Mutating a nanobody against holo-[acyl-carrier-protein] synthase

The target is holo-[acyl-carrier-protein] synthase from Rhizobiaceae: MIVGIGADLIEVERIADALAHRGDRFVARFCTDAEQLATPALAPASYYATVFAVKEAVLKALGTGISRWVSWHDINISVGPIKICIELEGGAKRRLSKLGGGEIHCCIGGSKAYVQAFVLIEQAPFSRIVQAR

The starting binder is a 120-residue nanobody: QVQLQESGGGLVQAGGSLRLSCAASGSISSINVMGWYRQAPGKQRELVAAINTGGMAIYANSVKGRFTISRDNAANTVYLQMNSLKPEDTAVYYCNVVNILSPVKLTQYWGQGTQVTVSS

Predicted structure:
């Protein structure tokens, strides 16, 4: 069972412009400390666009957006060469549990100019069987 | 409101291929997700693959590199090309459509399922 779906598309140039004008203050608004430390030497705007788009897609899949109970910093993204790893904490983790959600699936696509993210939350195997009654 | 018709299941030897199809009709939203789930005897239904209207696809780890999901948006039809089939792929395969009616409103529809049996 699918319990959440989210998608987002972001222009890399929009991220690059924000970095140029605001620098670390812009990044700190949506990135965790770990995500900032993992910034690659090459193409940092593409990296931050990926983090931004995945977090937006996750927030949409949780069905809450940004609120006093769910923060950008509740979502931890690891961008690897093969896959994106997503870990939730705080308000985002509590919302995932309320949905009966288990595995969070993600893929990214796009071009040099755009990053697309697609997130799908699958029902947890055990808790969904109990809660569907 | 949405009717799903699956086809393409059957019996195949290990290492073989099958192609599943699912045609959706009725009140399908312009933004939707089509996909395939499977259920083996004594197991829970699990995601196999899903594809959005933009063509972005998600796969279960157990099928990556062997299965390919695709869709024809004009025909509201989703396909699953299954290559290098293994006995553990034996299951009933269900077509799924998720209508996205608003950012917070999803409506899901399921097919009746098609049996895939992979013999050794």
């Amino acid at each position: 069972m699918i319990v959440g779906i989210g998608a987002d598309l972001i222009e890399v140039e929009r991220i690059a412009d924000a970095l140029a004008h605001r620098g670390d203050r812009f990044v700190a608004r949506f990135c965790t400390d770990a995500e900032q430390l993992a910034t690659p030497a090459l193409a940092p705007a593409s990296y931050y666009a990926t983090v931004f788009a995945v977090k937006e897609a996750v927030l949409k899949a949780l069905g809450t957006g940004i609120s006093r109970w769910v923060s950008w910093h509740d979502i931890n993204i690891s961008v690897g060469p093969i896959k994106i790893c997503i870990e939730l904490e705080g308000g985002a983790k509590r919302r995932l549990s309320k949905l009966g959600g288990g595995e969070i699936h993600c893929c990214i696509g796009g071009s040099k100019a755009y990053v697309q993210a697609f997130v799908l939350i699958e029902q947890a195997p055990f808790s969904r069987i109990v809660q569907a009654r | 409101q949405v009717q799903l018709q699956e086809s393409g299941g059957g019996l195949v030897q290990a290492g073989g291929s099958l192609r599943l199809s699912c045609a959706a009709s009725g009140s399908i939203s312009s933004i939707n997700v089509m996909g395939w789930y499977r259920q083996a005897p004594g197991k829970q239904r699990e995601l196999v693959a899903a594809i959005n209207t933009g063509g972005m696809a998600i796969y279960a780890n157990s099928v990556k590199g062997r299965f390919t999901i695709s869709r024809d948006n004009a025909a509201n039809t989703v396909y699953l090309q299954m290559n290098s089939l293994k006995p553990e792929d034996t299951a009933v395969y269900y077509c799924n459509v998720v209508n996205i009616l608003s950012p917070v409103k999803l409506t899901q529809y399921w097919g009746q399922g098609t049996q895939v049996t992979v013999s050794s």

Residues are numbered sequentially along each chain, without an antibody numbering scheme. All structures and binding outcomes here are computational estimates, and none has been measured.

The site is mostly β-strand surface. The binder's CDR2 lies across target residues His105 to Ile108, Gln116 to Phe118, and Leu120, a largely hydrophobic patch. CDR1 bridges target Ile5 and Phe118, while CDR3 follows the target's N-terminal segment and reaches a loop at Gly63. The framework meets target Met1, Ile2, His105, Glu122 and Pro125. Mutations always refer to the binder, and each mutant is built from and compared with the baseline, the best design so far.

Mutant 1. p.Asn52Asp/p.Leu106Arg alters a CDR2 residue resting on target Phe118 and a CDR3 residue resting on target Gly4. The modelled interaction gets much weaker. No reliable binding pose emerges, so new contacts cannot be read. Both mutations bring charge to uncharged contacts, and either could carry a cost for shedding water.

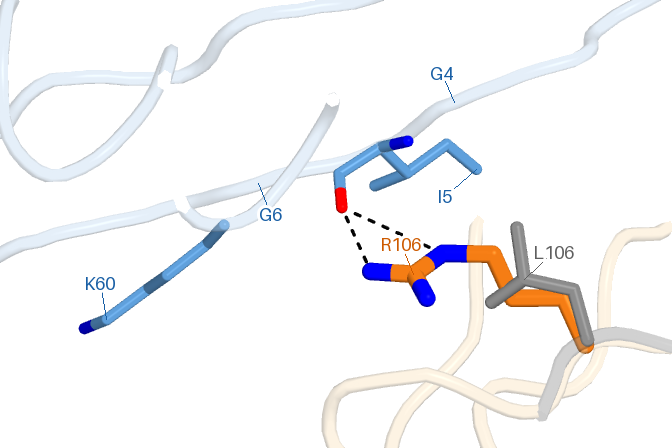
Close-up of p.Leu106Arg near target Gly4, Ile5, Gly6 and Lys60, with the old side chain in gray, the new one in orange and target residues in blue. Dashes in these pictures mark polar contacts in a single prediction; some don't hold up in repeat predictions, and the text doesn't count them.

Mutant 2. In p.Met56Glu/p.Lys105Arg, the original methionine of CDR2 lies against target Cys107, Ile108, Gln116, Ala117 and Phe118, whereas the CDR3 lysine has no lasting target contact. Predicted binding falls sharply, and the placement of the nanobody becomes uncertain. Glutamate is the likelier cause, since a carboxylate is a poor substitute for a flexible, nonpolar chain on this patch, but the pair is not separated.

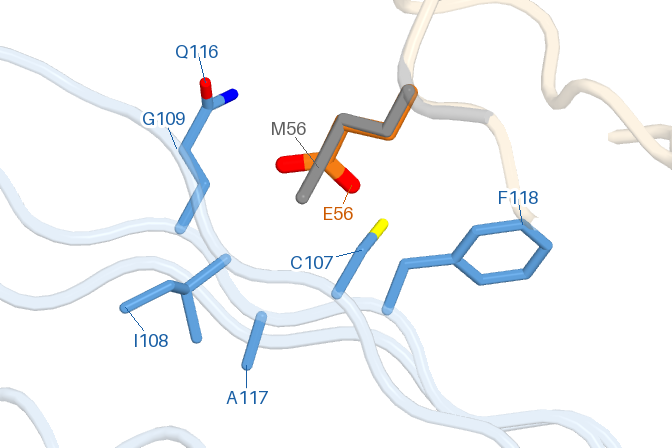
p.Met56Glu, overlaid on the baseline pose, with target Cys107, Ile108, Gln116 and Phe118.

Mutant 3. p.Ile58Phe replaces a CDR2 side chain nestled among target His105, Cys106, Cys107, Phe118 and Leu120. The result is a far weaker modelled interaction, with no dependable pose. Since the position stays hydrophobic, shape is the probable problem: a rigid ring may not fit where a compact, branched chain does.

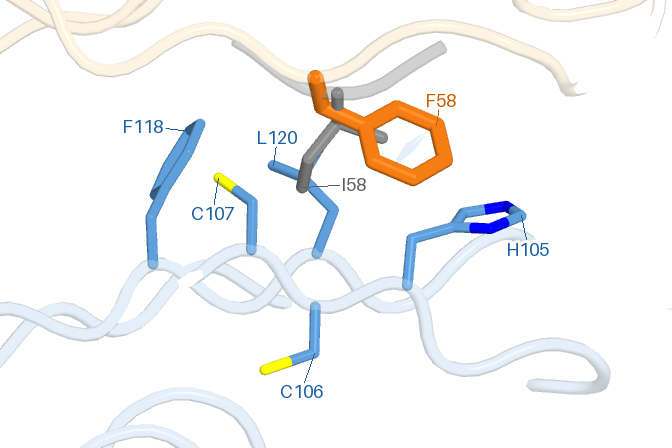
p.Ile58Phe beside target His105, Cys107, Phe118 and Leu120.

Mutant 4. p.Val33Ile/p.Asn52Asp enlarges the CDR1 residue touching target Ile5 and Phe118 and charges the CDR2 residue touching Phe118. The modelled interaction weakens greatly, and no clear arrangement is predicted. Asp52 is shared with mutant 1, which casts suspicion on a negative charge beside the aromatic ring, though crowding by Ile33 is also possible.

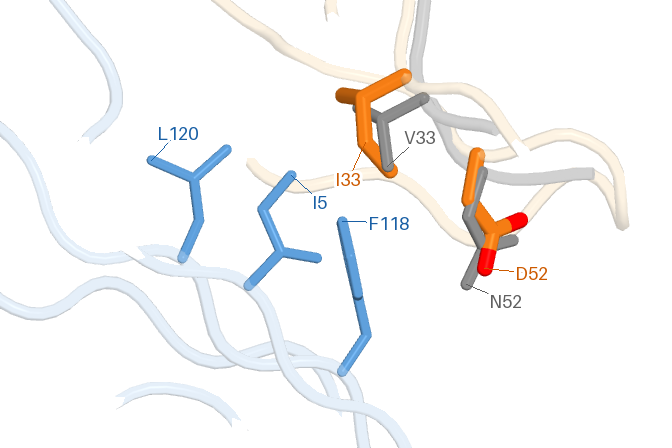
p.Val33Ile/p.Asn52Asp with target Ile5, Phe118 and Leu120.

Mutant 5. Both mutations of p.Asn96Asp/p.Leu106Lys fall in CDR3, where the asparagine only grazes target Ile2 and the leucine covers target Gly4. This mutant is predicted to bind much more weakly and has no settled pose. Lysine, like arginine before it, may be ill suited to this nonpolar stretch of strand, and Asp96 adds another charge nearby.

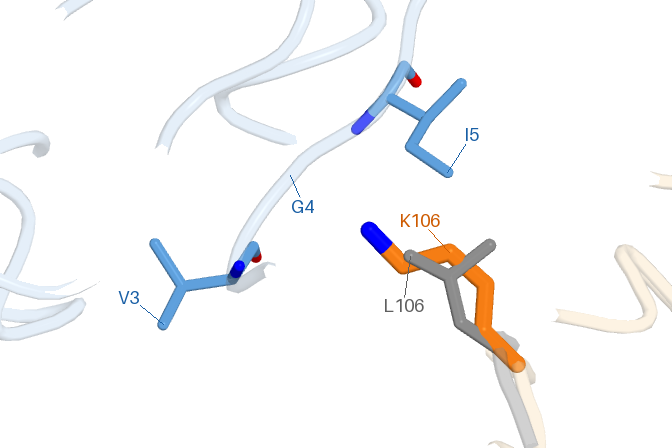
p.Leu106Lys, overlaid on the baseline pose, with target Val3, Gly4 and Ile5.

Mutant 6. p.Asn96Asp/p.Val104Ile pairs the same change near target Ile2 with a slightly larger side chain at the CDR3 contact with target Gly63. A large loss in the modelled interaction follows, again without a trustworthy pose. Asp96 is common to this mutant and the previous one, so it is a plausible cause, although its faint original contact does not explain such a loss.

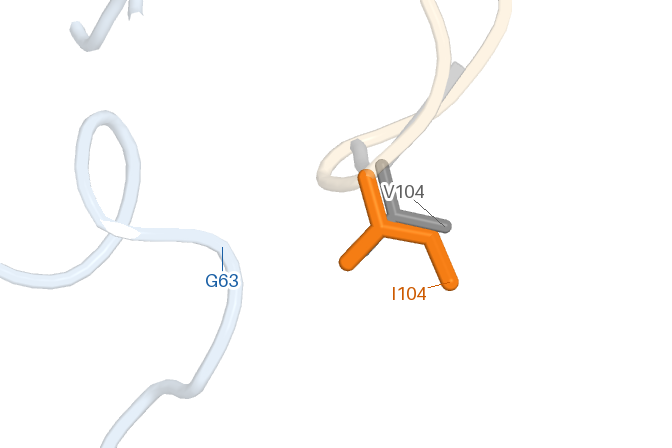
p.Val104Ile, overlaid on the baseline pose, next to target Gly63.

Mutant 7. p.Ile58Phe/p.Leu106Asn puts a ring at the contact with target His105 to Cys107, Phe118 and Leu120, and an amide at the contact with target Gly4. The modelled interaction is much weaker, and the complex is poorly defined. Phe58 does this by itself in mutant 3, so little can be learned about Asn106.

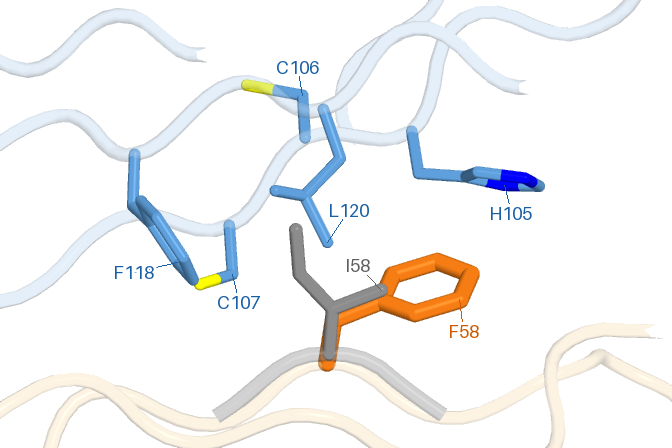
p.Ile58Phe and the target surface around His105, Cys106, Cys107 and Phe118.

Mutant 8. p.Met56His/p.Ile100Leu changes the methionine spanning target Cys107, Ile108 and Gln116 to Phe118, together with a CDR3 isoleucine lying on target Ile5. Predicted binding drops steeply, leaving no credible pose. Histidine is stiffer and more polar than methionine and may follow the surface less well, but this mutant alone cannot apportion the loss.

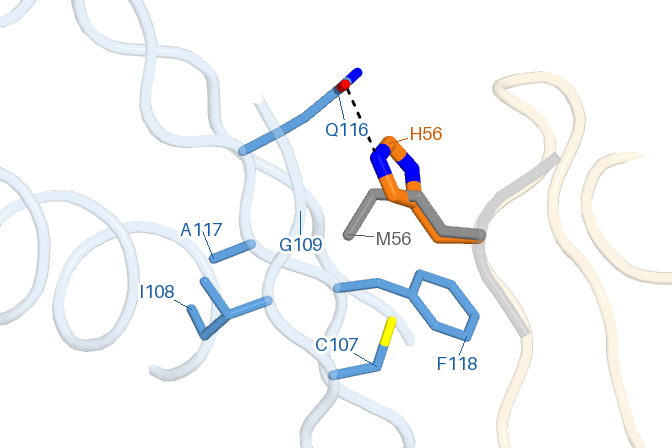
p.Met56His with target Cys107, Ile108, Gln116, Ala117 and Phe118.

Mutant 9. p.Ile58Ala trims the side chain that sits among target His105, Cys106, Cys107, Phe118 and Leu120 to a methyl group. The modelled interaction gets far weaker, and no pose can be assigned with confidence. Alanine probably leaves the space underfilled. Taken with Phe58, this suggests a narrow range of acceptable sizes.

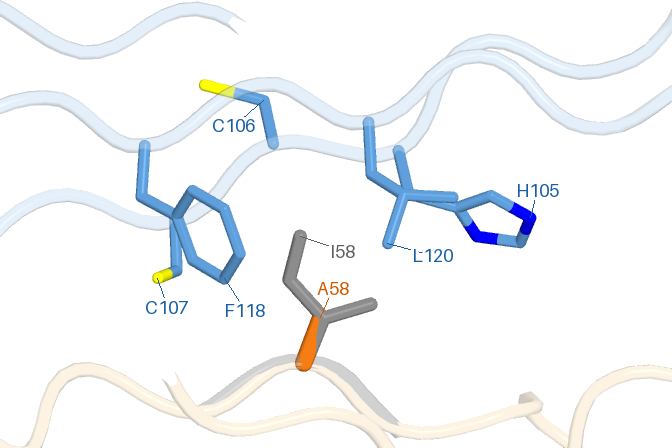
p.Ile58Ala, overlaid on the baseline pose, with target His105, Cys107, Phe118 and Leu120.

Mutant 10. In p.Ala50Val/p.Val104Gln, the CDR2 alanine only brushes target Phe118 and Leu120, and the CDR3 valine leans on target Gly63. The modelled interaction gets stronger, and this mutant becomes the baseline. Val50 now packs against both Phe118 and Leu120, while Gln104 hydrogen-bonds to the Gly63 backbone. In the binder's framework, Leu47 trades packing on target His105 for Glu122, and Tyr37 loses target Met1. Filling a hydrophobic gap and giving an exposed backbone a polar partner could both help, and their shares are unknown.

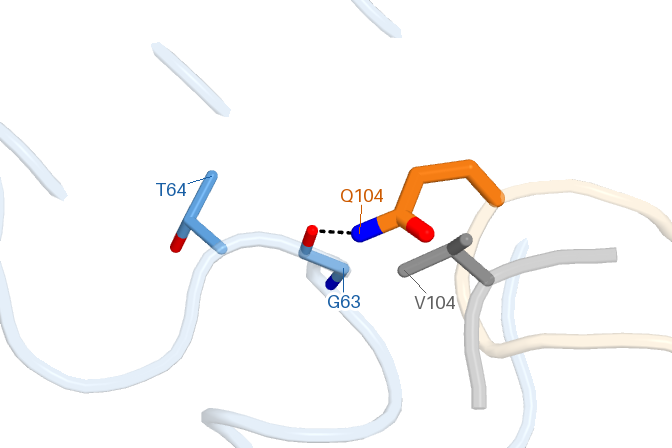
p.Val104Gln beside target Gly63 and Thr64.

Mutant 11. p.Ile58Phe is applied to the new baseline, in which the isoleucine contacts target His105, Cys107 and Phe118. Once more the modelled interaction is far weaker and the pose unresolved. The changes at positions 50 and 104 apparently make no room for the ring.

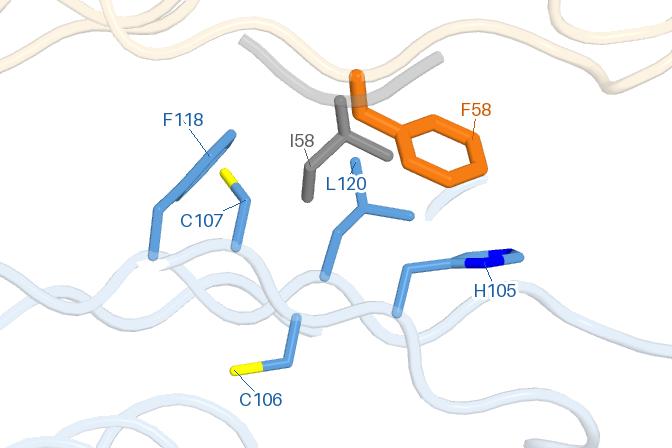
p.Ile58Phe among target His105, Cys106, Cys107, Phe118 and Leu120.

Mutant 12. p.Asn52Thr/p.Gln104Tyr replaces the asparagine on target Phe118 and the glutamine bonded to the backbone of target Gly63. Predicted binding is greatly reduced, with no reliable placement. Tyrosine may be unable to reproduce glutamine's hydrogen bond, or the branched threonine may sit badly against Phe118.

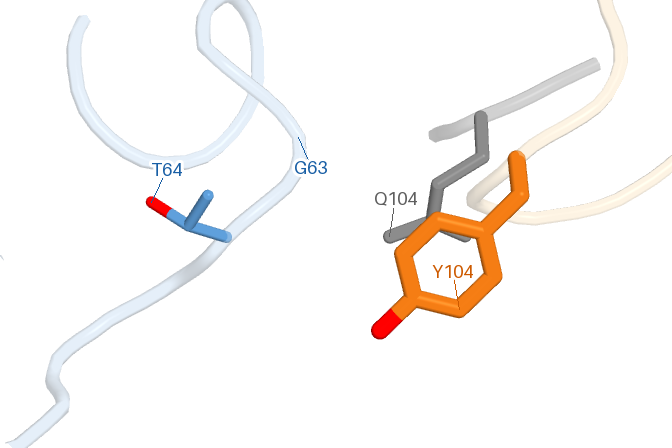
p.Gln104Tyr, overlaid on the baseline pose, with target Gly63 and Thr64.

Mutant 13. p.Ile100Leu moves a methyl branch in the CDR3 side chain that lies on target Ile5. The modelled interaction gets much stronger, and the mutation is carried into the baseline. Leu100 still contacts Ile5, and the differences appear elsewhere: binder Tyr37 gains a hydrogen bond to target Glu122, Ile58 picks up target Cys106, and Val98 shifts from target Ile5 to Ile2. The new branching may let the whole interface settle better. This also points to His56 as the trouble in mutant 8, although the baseline there is different.

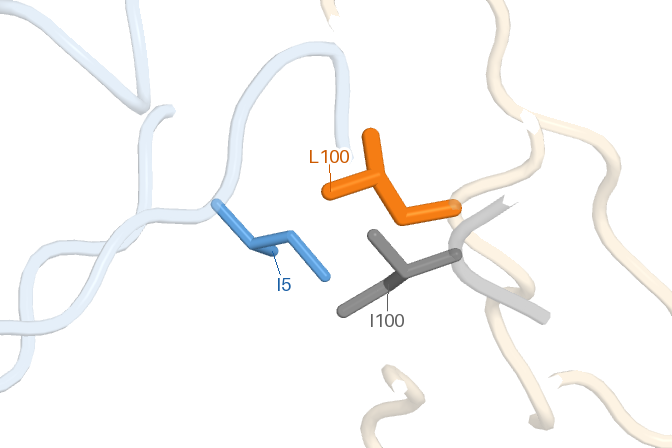
p.Ile100Leu against target Ile5.

Mutant 14. p.Ala57Thr/p.Gln108Asp alters a CDR2 alanine in marginal contact with target Cys107 and a CDR3 glutamine that both packs against target Ile2 and hydrogen-bonds to its backbone. A much weaker modelled interaction results. Thr57 remains marginal, but Asp108 gives up Ile2 and merely grazes target Met1. Binder Tyr37 loses target Ile2 and Glu122, and Val50 loses target Phe118. Aspartate is the likelier cause, being shorter and lacking glutamine's hydrogen-bond donor.

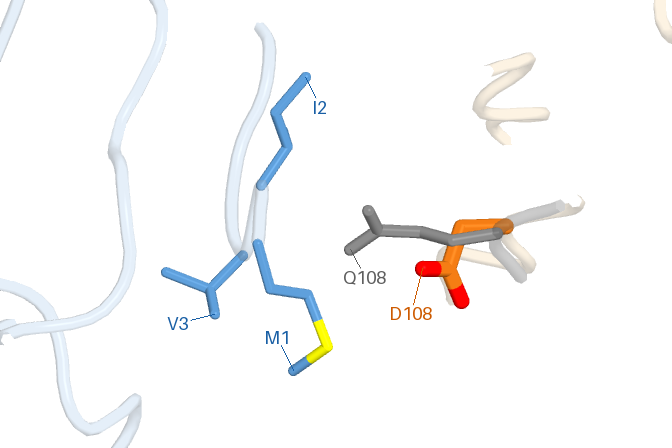
p.Gln108Asp near target Met1, Ile2 and Val3.

Mutant 15. p.Ile58Val/p.Tyr59Phe shortens the side chain touching target His105, Cys106, Cys107 and Phe118, and removes the hydroxyl from a CDR2 neighbour with no persistent target contact. The modelled interaction strengthens, and both mutations join the baseline. Val58 keeps His105 and Phe118 and exchanges the cysteines for Leu120, while Phe59 still makes no lasting contact. Binder Val50 loses target Phe118, and Leu106 loses target Gly4. Valine retains a branched, nonpolar shape between alanine and phenylalanine in size, which may suit the space. The contacts do not clearly explain the gain, however, and Phe59 could act indirectly.

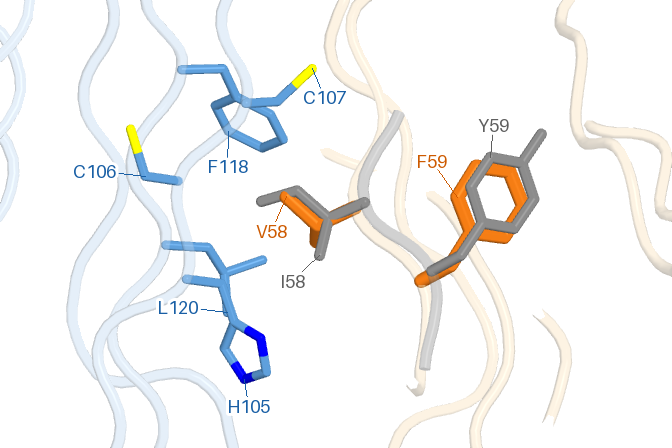
p.Ile58Val/p.Tyr59Phe with target His105, Cys106, Cys107, Phe118 and Leu120.

Mutant 15 is the best design overall. It carries p.Ala50Val/p.Ile58Val/p.Tyr59Phe/p.Ile100Leu/p.Val104Gln, has a confidently predicted interface, and is modelled to bind far more strongly than the starting nanobody.

Its sequence is: QVQLQESGGGLVQAGGSLRLSCAASGSISSINVMGWYRQAPGKQRELVAVINTGGMAVFANSVKGRFTISRDNAANTVYLQMNSLKPEDTAVYYCNVVNLLSPQKLTQYWGQGTQVTVSS

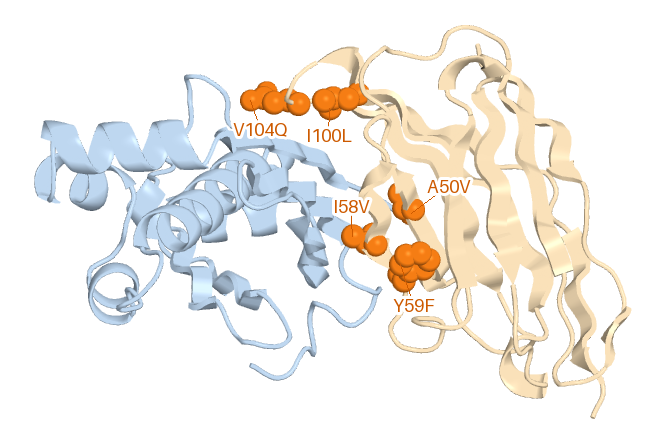
The whole final complex, with the target in pale blue, the binder in pale orange and the side chains that differ from the start as orange spheres.

The predictions favor a binder that covers this target's strands with closely fitted, uncharged side chains. Around target Cys107, Phe118 and Leu120, that means flexible Met56, small branched residues at binder positions 50 and 58, and the original Val33 and Asn52. Along target Ile2 to Ile5, it means Val98, Leu106 and especially Leu100, the one mutation shown to strengthen the modelled interaction on its own. Polar groups are favored where they find a partner: binder Gln104 with the target's Gly63 backbone, Gln108 with its Ile2 backbone, and Tyr37 with Glu122.

The clearest things to avoid are phenylalanine and alanine at binder position 58. The predictions also disfavor charge at positions 52, 56, 96, 106 and 108, histidine at 56, and the loss of either glutamine, though these cautions rest on paired mutations and are less certain.